Binder designs for an ANTAR domain-containing protein

The target is an ANTAR domain-containing protein: MRQQEDSVHRIIALQQEVEQLKHAVVSHAVVDQAIGVVIAYAGVLPGTAWDVLKEVSQHTNTKLREVAEHIVQWPRCEWLPPEIRQALDSSVERHRHSPVPSGSVDAR

The starting minibinder is: PPPPTEEELARAERAFQKAADAVGPSEEAVLYIFKAFAANAPGQPEMMALLHRLLMERIEKIRAQ

A model of the two together, with the target as the first chain:
Amino acid sequence: MRQQEDSVHRIIALQQEVEQLKHAVVSHAVVDQAIGVVIAYAGVLPGTAWDVLKEVSQHTNTKLREVAEHIVQWPRCEWLPPEIRQALDSSVERHRHSPVPSGSVDAR
Amino acid sequence: PPPPTEEELARAERAFQKAADAVGPSEEAVLYIFKAFAANAPGQPEMMALLHRLLMERIEKIRAQ
């Protein structure tokens, strides 16, 4: 009897999760894809990437889905509208300056 | 579009691993990275196969920690 096949069951479950994710990419999709581009561009976690997208949308007065469409196409097109690019880089920089408690500067 | 070259595949693999390394052992972040790379490889089954393998390997390593 083989009960050492737990890793096989977990791989099958992961493959099912990946297939569900592919369907979500098709159906839900462009904001989640843009989150992934921001994560890959800026090295930030998903919650931060989501905050960045919202800030860009707000700053440029552009609907969130439209911002996301530009960002998803950016790696392939090698172009982003200048206002969106500027707002993106500004937002990422603000989030990169999140202080940790052991930061060297400490004005209260 | 023509199938990806070996250099394009190698570049994508390096970019995926760099992005996944930057976020640490976060399955959620790696899944989002996969979504982004997949969206930029429409109609490229060789690239999709690579990305699926990279995702599976990364998730398995995270879970083995």

All structures and binding outcomes here are computed predictions, not assay measurements.

Design 1. Q: Do A29G, M47L and H52Y together disrupt the binder's association with the target? A: Yes, predicted association is disrupted, so the start remains the working design. Binder A29, in helix 2, rests on target P46. In helix 3, M47 has no lasting contact and H52 only grazes target K22. The variant has no reliable placement on the target. Glycine may loosen helix 2, but no single replacement can be blamed.

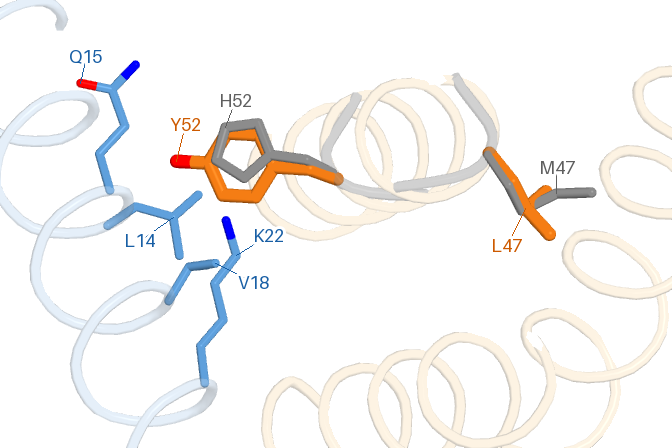
H52Y and M47L on the earlier pose near target L14, Q15, V18 and K22, with old side chains gray, new ones orange and target residues blue. Throughout, dashed lines are the polar contacts of just the one model drawn; the description keeps to bonds found in a majority of the models.

Design 2. Q: Characterise the effect of Y32H on binding to the target. A: Unfavourable: predicted binding suffers. Binder Y32, in helix 2, lies against target D32, I35, I39 and P46, and with histidine no convincing complex emerges. The smaller, more polar ring probably covers this largely hydrophobic patch less well.

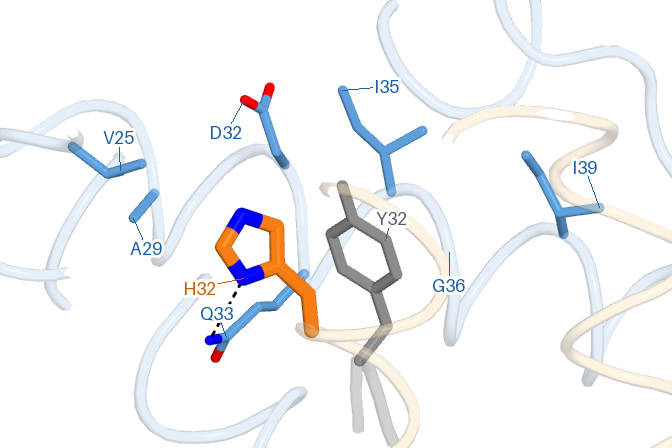
Y32H beside target D32, I35, G36 and I39.

Design 3. Q: Is the combination of L31Y, Y32F and I33V something I'd regret ordering, binding-wise? A: Probably; modelled binding gets worse. In binder helix 2, L31 meets target L21, Y32 covers the patch around target I35, and I33 meets target I39. The variant's position is uncertain. Added bulk at 31, the lost hydroxyl at 32 or the shorter side chain at 33 could each contribute.

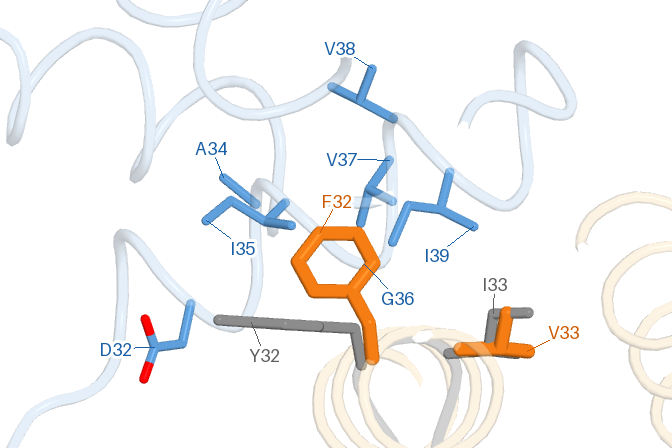
Y32F and I33V on the earlier pose near target D32, I35 and I39.

Design 4. Q: Tell me what K35R does to affinity for the target. A: It lowers predicted affinity. Binder K35, in helix 2, forms a salt bridge with target D32 and touches target V25. Arginine keeps the charge but gives no dependable binding arrangement, suggesting that lysine's size and shape also matter.

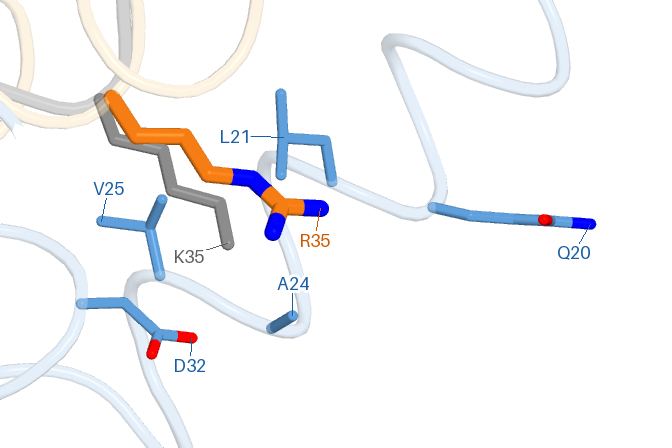
K35R on the earlier pose near target L21, V25 and D32.

Design 5. Q: Does A19L disrupt the binder's association with the target? A: Yes, the computed association is weaker. Binder A19, in helix 1, sits against target A40, and the leucine variant cannot be placed with confidence. Two alanines meeting closely probably leave little room for a larger side chain.

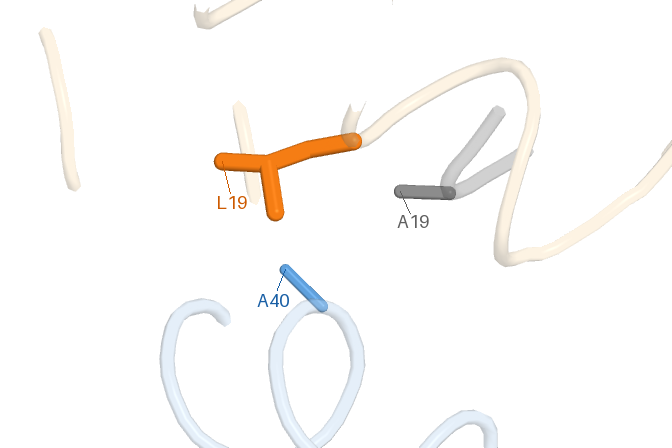
A19L beside target A40.

Design 6. Q: Characterise the effect of I59Y on binding to the target. A: Unfavourable: binding is expected to suffer. Binder I59, in helix 3, makes a hydrophobic contact with target L14. Tyrosine's larger, polar-tipped ring may fit poorly there, though the variant's structure is too uncertain to confirm this.

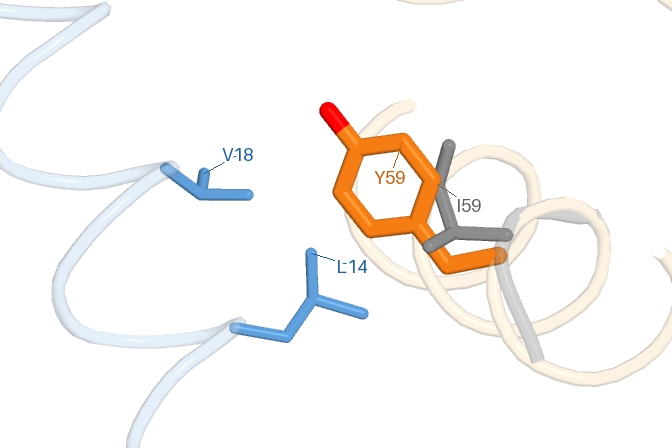
I59Y on the earlier pose near target L14 and V18.

Design 7. Q: Is N40D something I'd regret ordering, binding-wise? A: Probably; predicted binding gets worse. Binder N40, in helix 2, hydrogen-bonds to the backbone of target V72 and leans on target P75. The variant finds no clear seat on the target. Aspartate is similar in size but charged and unable to donate a side-chain hydrogen bond, which plausibly explains the loss.

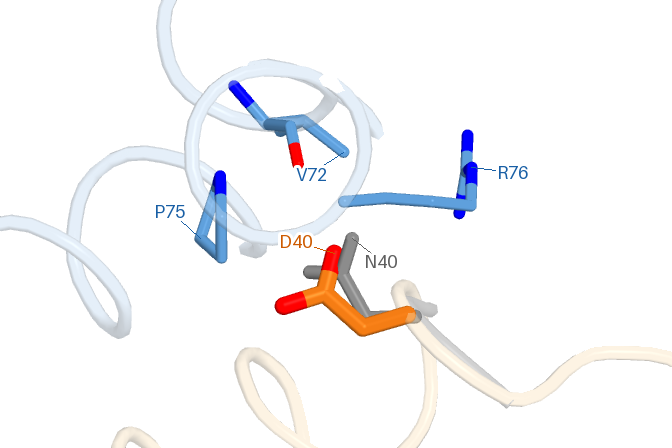
N40D on the earlier pose near target V72, P75 and R76.

Design 8. Q: Tell me what E28W does to affinity for the target. A: It lowers computed affinity. Binder E28, in helix 2, touches target P46, while tryptophan's contacts cannot be assigned. Aromatic rings often stack well on proline, but here the bulk or the lost charge may outweigh that benefit.

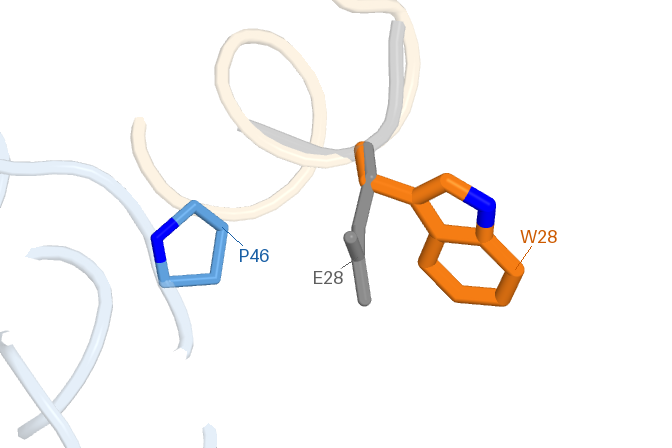
E28W on the earlier pose near target P46.

Design 9. Q: Does Y32S disrupt the binder's association with the target? A: Yes, modelled association is disrupted, and no trustworthy pose remains. Serine is probably too short to replace tyrosine against target D32, I35, I39 and P46. Together with Y32H, this suggests that the patch needs a large, mostly nonpolar side chain.

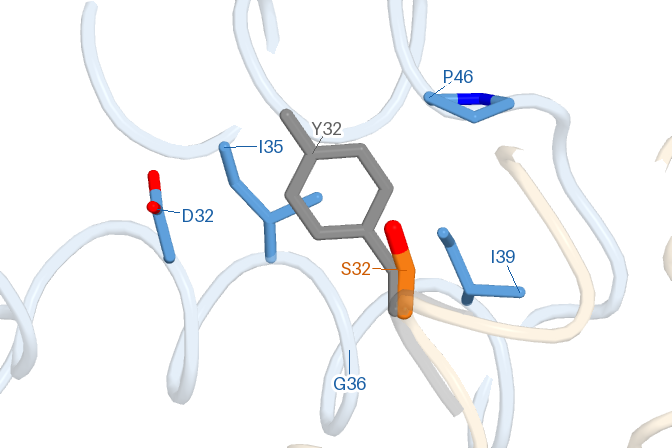
Y32S on the earlier pose near target D32, I35, I39 and P46.

Design 10. Q: Characterise the joint effect of A19I, K35R and N40Y on binding. A: Unfavourable: predicted binding suffers. The original residues supply the close fit to target A40, the salt bridge to target D32 and the hydrogen bond to target V72. All three replacements add bulk, and their contacts are unresolved. K35R is unfavourable alone, but the share of the other two is unknown.

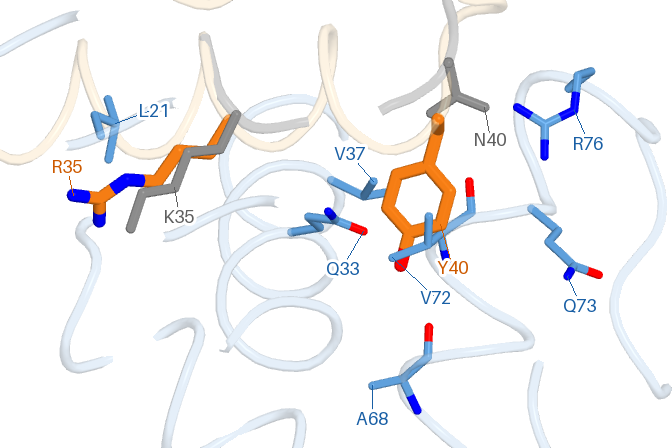
N40Y and K35R on the earlier pose near target Q33, V37, V72 and R76.

Design 11. Q: Would I regret ordering V23K, E28G and E60D together, binding-wise? A: Probably; computed binding gets worse. Binder V23, in helix 1, brushes target I39, G43, V44 and L45. Binder E28 meets target P46, while E60, in helix 3, has no regular partner. The variant has no well-defined pose. A charge beside nonpolar target residues, or a glycine within a helix, could be responsible.

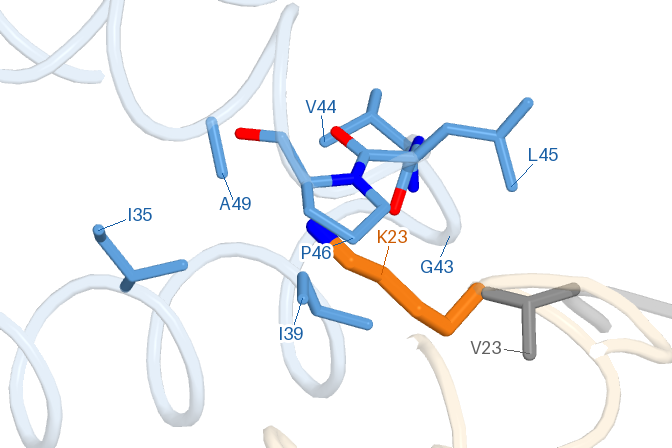
V23K on the earlier pose near target I39, G43, V44 and L45.

Design 12. Q: Tell me what M56F does to affinity for the target. A: It leaves predicted affinity about the same, so the start is still the working design. Binder M56, in helix 3, touches target Q15. Phenylalanine keeps that contact and reaches target L14, while binder V23 settles against target G43. Extra contacts do not necessarily make a better design.

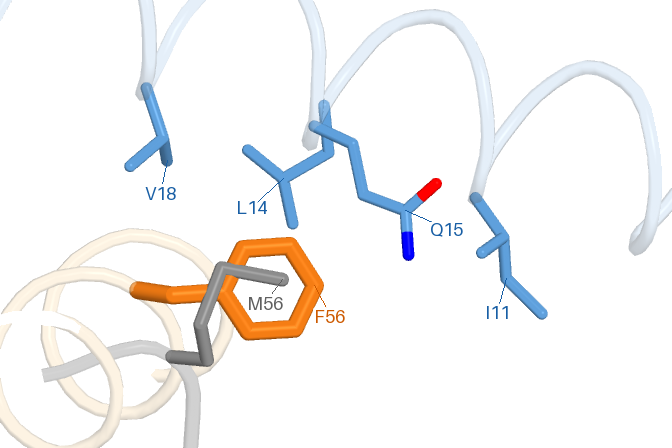
M56F beside target I11, L14, Q15 and V18.

Design 13. Q: Does A22R disrupt the binder's association with the target? A: No, predicted association is strongly promoted, and this becomes the working design. Binder A22, in helix 1, scarcely reaches target G43. Arginine lies against that loop residue and hydrogen-bonds to the backbone of target Y41 and A42. Backbone carbonyls at the end of a helix suit a long, positive hydrogen-bond donor, which apparently outweighs any repulsion from nearby target R96.

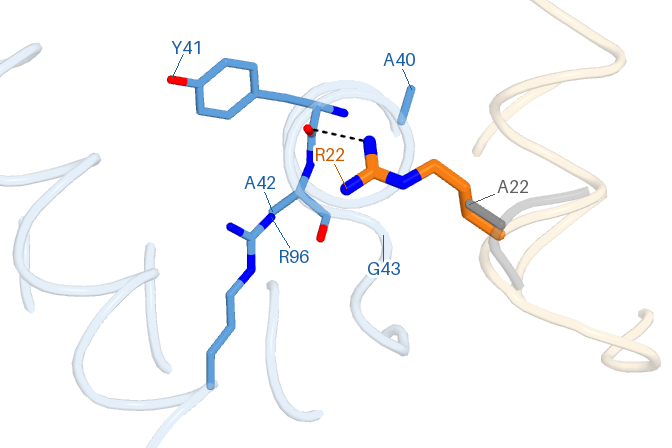
A22R beside target Y41, A42, G43 and R96.

Design 14. Q: Characterise the joint effect of R22T, V23Y and A29I on binding. A: Very unfavourable: modelled binding suffers greatly, and the working design stands. Binder R22 bonds to the backbone of target Y41 and A42, binder V23 meets target G43, and binder A29 fits against target I39 and P46. The variant cannot be positioned reliably. Threonine probably lacks arginine's reach, and the other replacements may crowd the interface, but their effects are not separated.

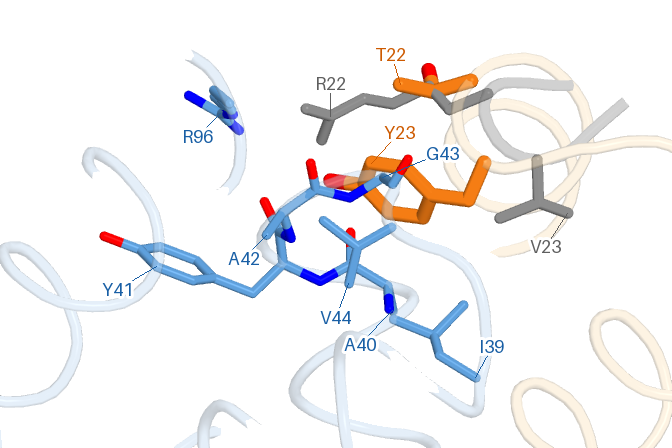
V23Y and R22T on the earlier pose near target I39, Y41, A42 and G43.

Design 15. Q: Is the combination of S26D, A36G and R58N something I'd regret ordering, binding-wise? A: No, it greatly improves predicted binding, and all three join the working design. In a binder loop, S26 only skims target L45, whereas D26 rests against it. In helix 2, binder A36 presses on target G36 and V37, whereas glycine lightly touches those and target Q33. Position 58, in helix 3, has no lasting contact before or after. Better loop contact or relieved crowding may help, but no replacement can be credited alone.

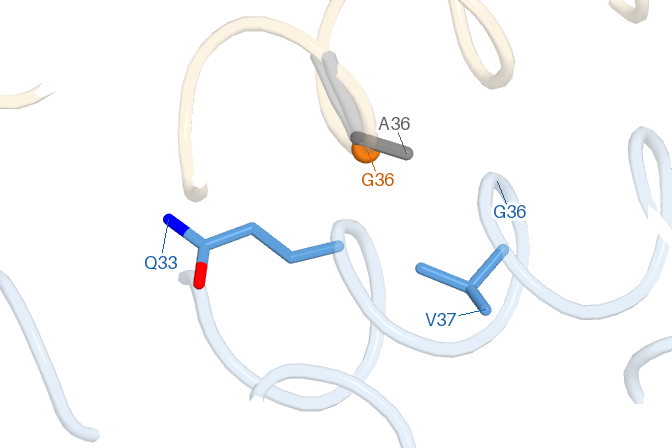
Binder replacement A36G beside target Q33, G36 and V37.

Design 16. Q: Tell me what R11E, A41S and E46A together do to affinity for the target. A: They lower expected affinity and are not kept. These binder positions lie in helix 1, a loop and helix 3, respectively. None consistently touches the target before or after, so the contacts do not explain the decline.

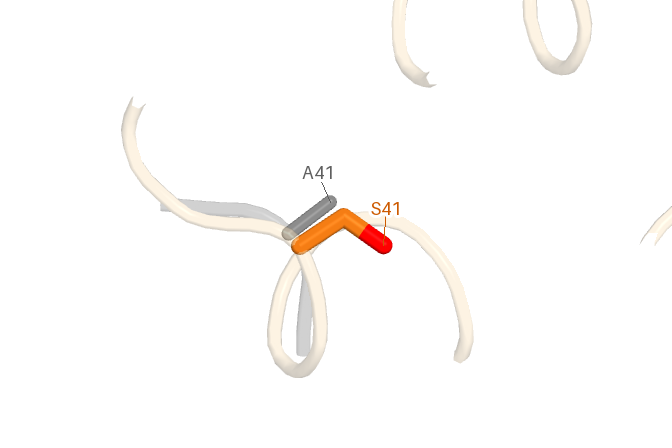
A41S, with no target residue close enough to draw.

Design 17. Q: Does L31R disrupt the binder's association with the target? A: No, predicted association is promoted, and the replacement is kept. Binder L31, in helix 2, touches target L21 in the starting design but has no steady partner in the working design, and neither does arginine. Elsewhere, binder V23 gains contact with target L45, and binder K35 with target Q33. Binder R22 loses its hydrogen bond to target Y41, and binder D26 its contact with target L45. The benefit may be indirect, as these shifts offer no clear explanation.

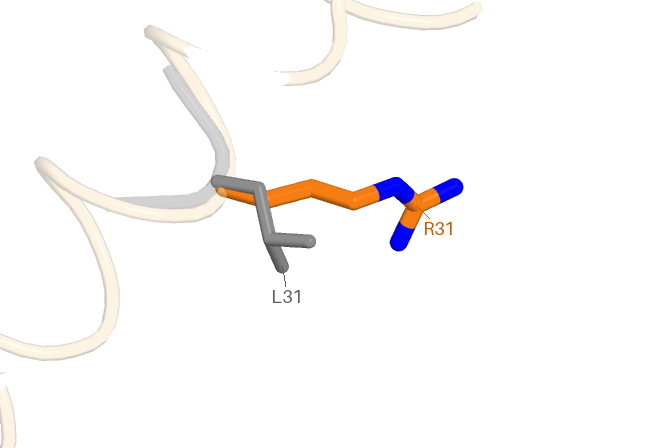
L31R, with no target residue close enough to draw.

Design 17 is the best overall, with far better predicted binding than the start and a confidently modelled interface. It carries A22R, S26D, L31R, A36G and R58N: PPPPTEEELARAERAFQKAADRVGPDEEAVRYIFKGFAANAPGQPEMMALLHRLLMENIEKIRAQ

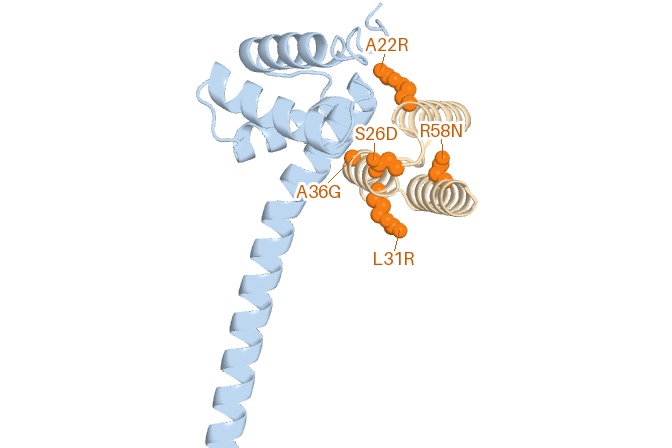
The whole final complex, with the target pale blue, the binder pale orange and side chains that differ from the start as orange spheres.

The predictions favour an interface carried by binder helices 1 and 2. On helix 1, they favour a small alanine at 19 against target A40, arginine at 22 to reach the backbone of target A42, and valine at 23 against target L45. On helix 2, they favour tyrosine at 32 across target D32, I35, I39 and P46, lysine at 35 for the salt bridge to target D32, and asparagine at 40 for hydrogen bonds to target V72 and R76. Binder A29, I33 and A39 add nonpolar side chains against target P46, I39 and Q33, respectively. Binder D26, G36 and N58 are favoured as a set, and R31 individually, although none holds a firm contact in the final complex.

The predictions argue against bulk at binder position 19, smaller polar residues at 32, arginine at 35 and aspartate at 40. E28W and I59Y are also disfavoured in the starting design, so a large aromatic side chain is no general route to tighter predicted binding.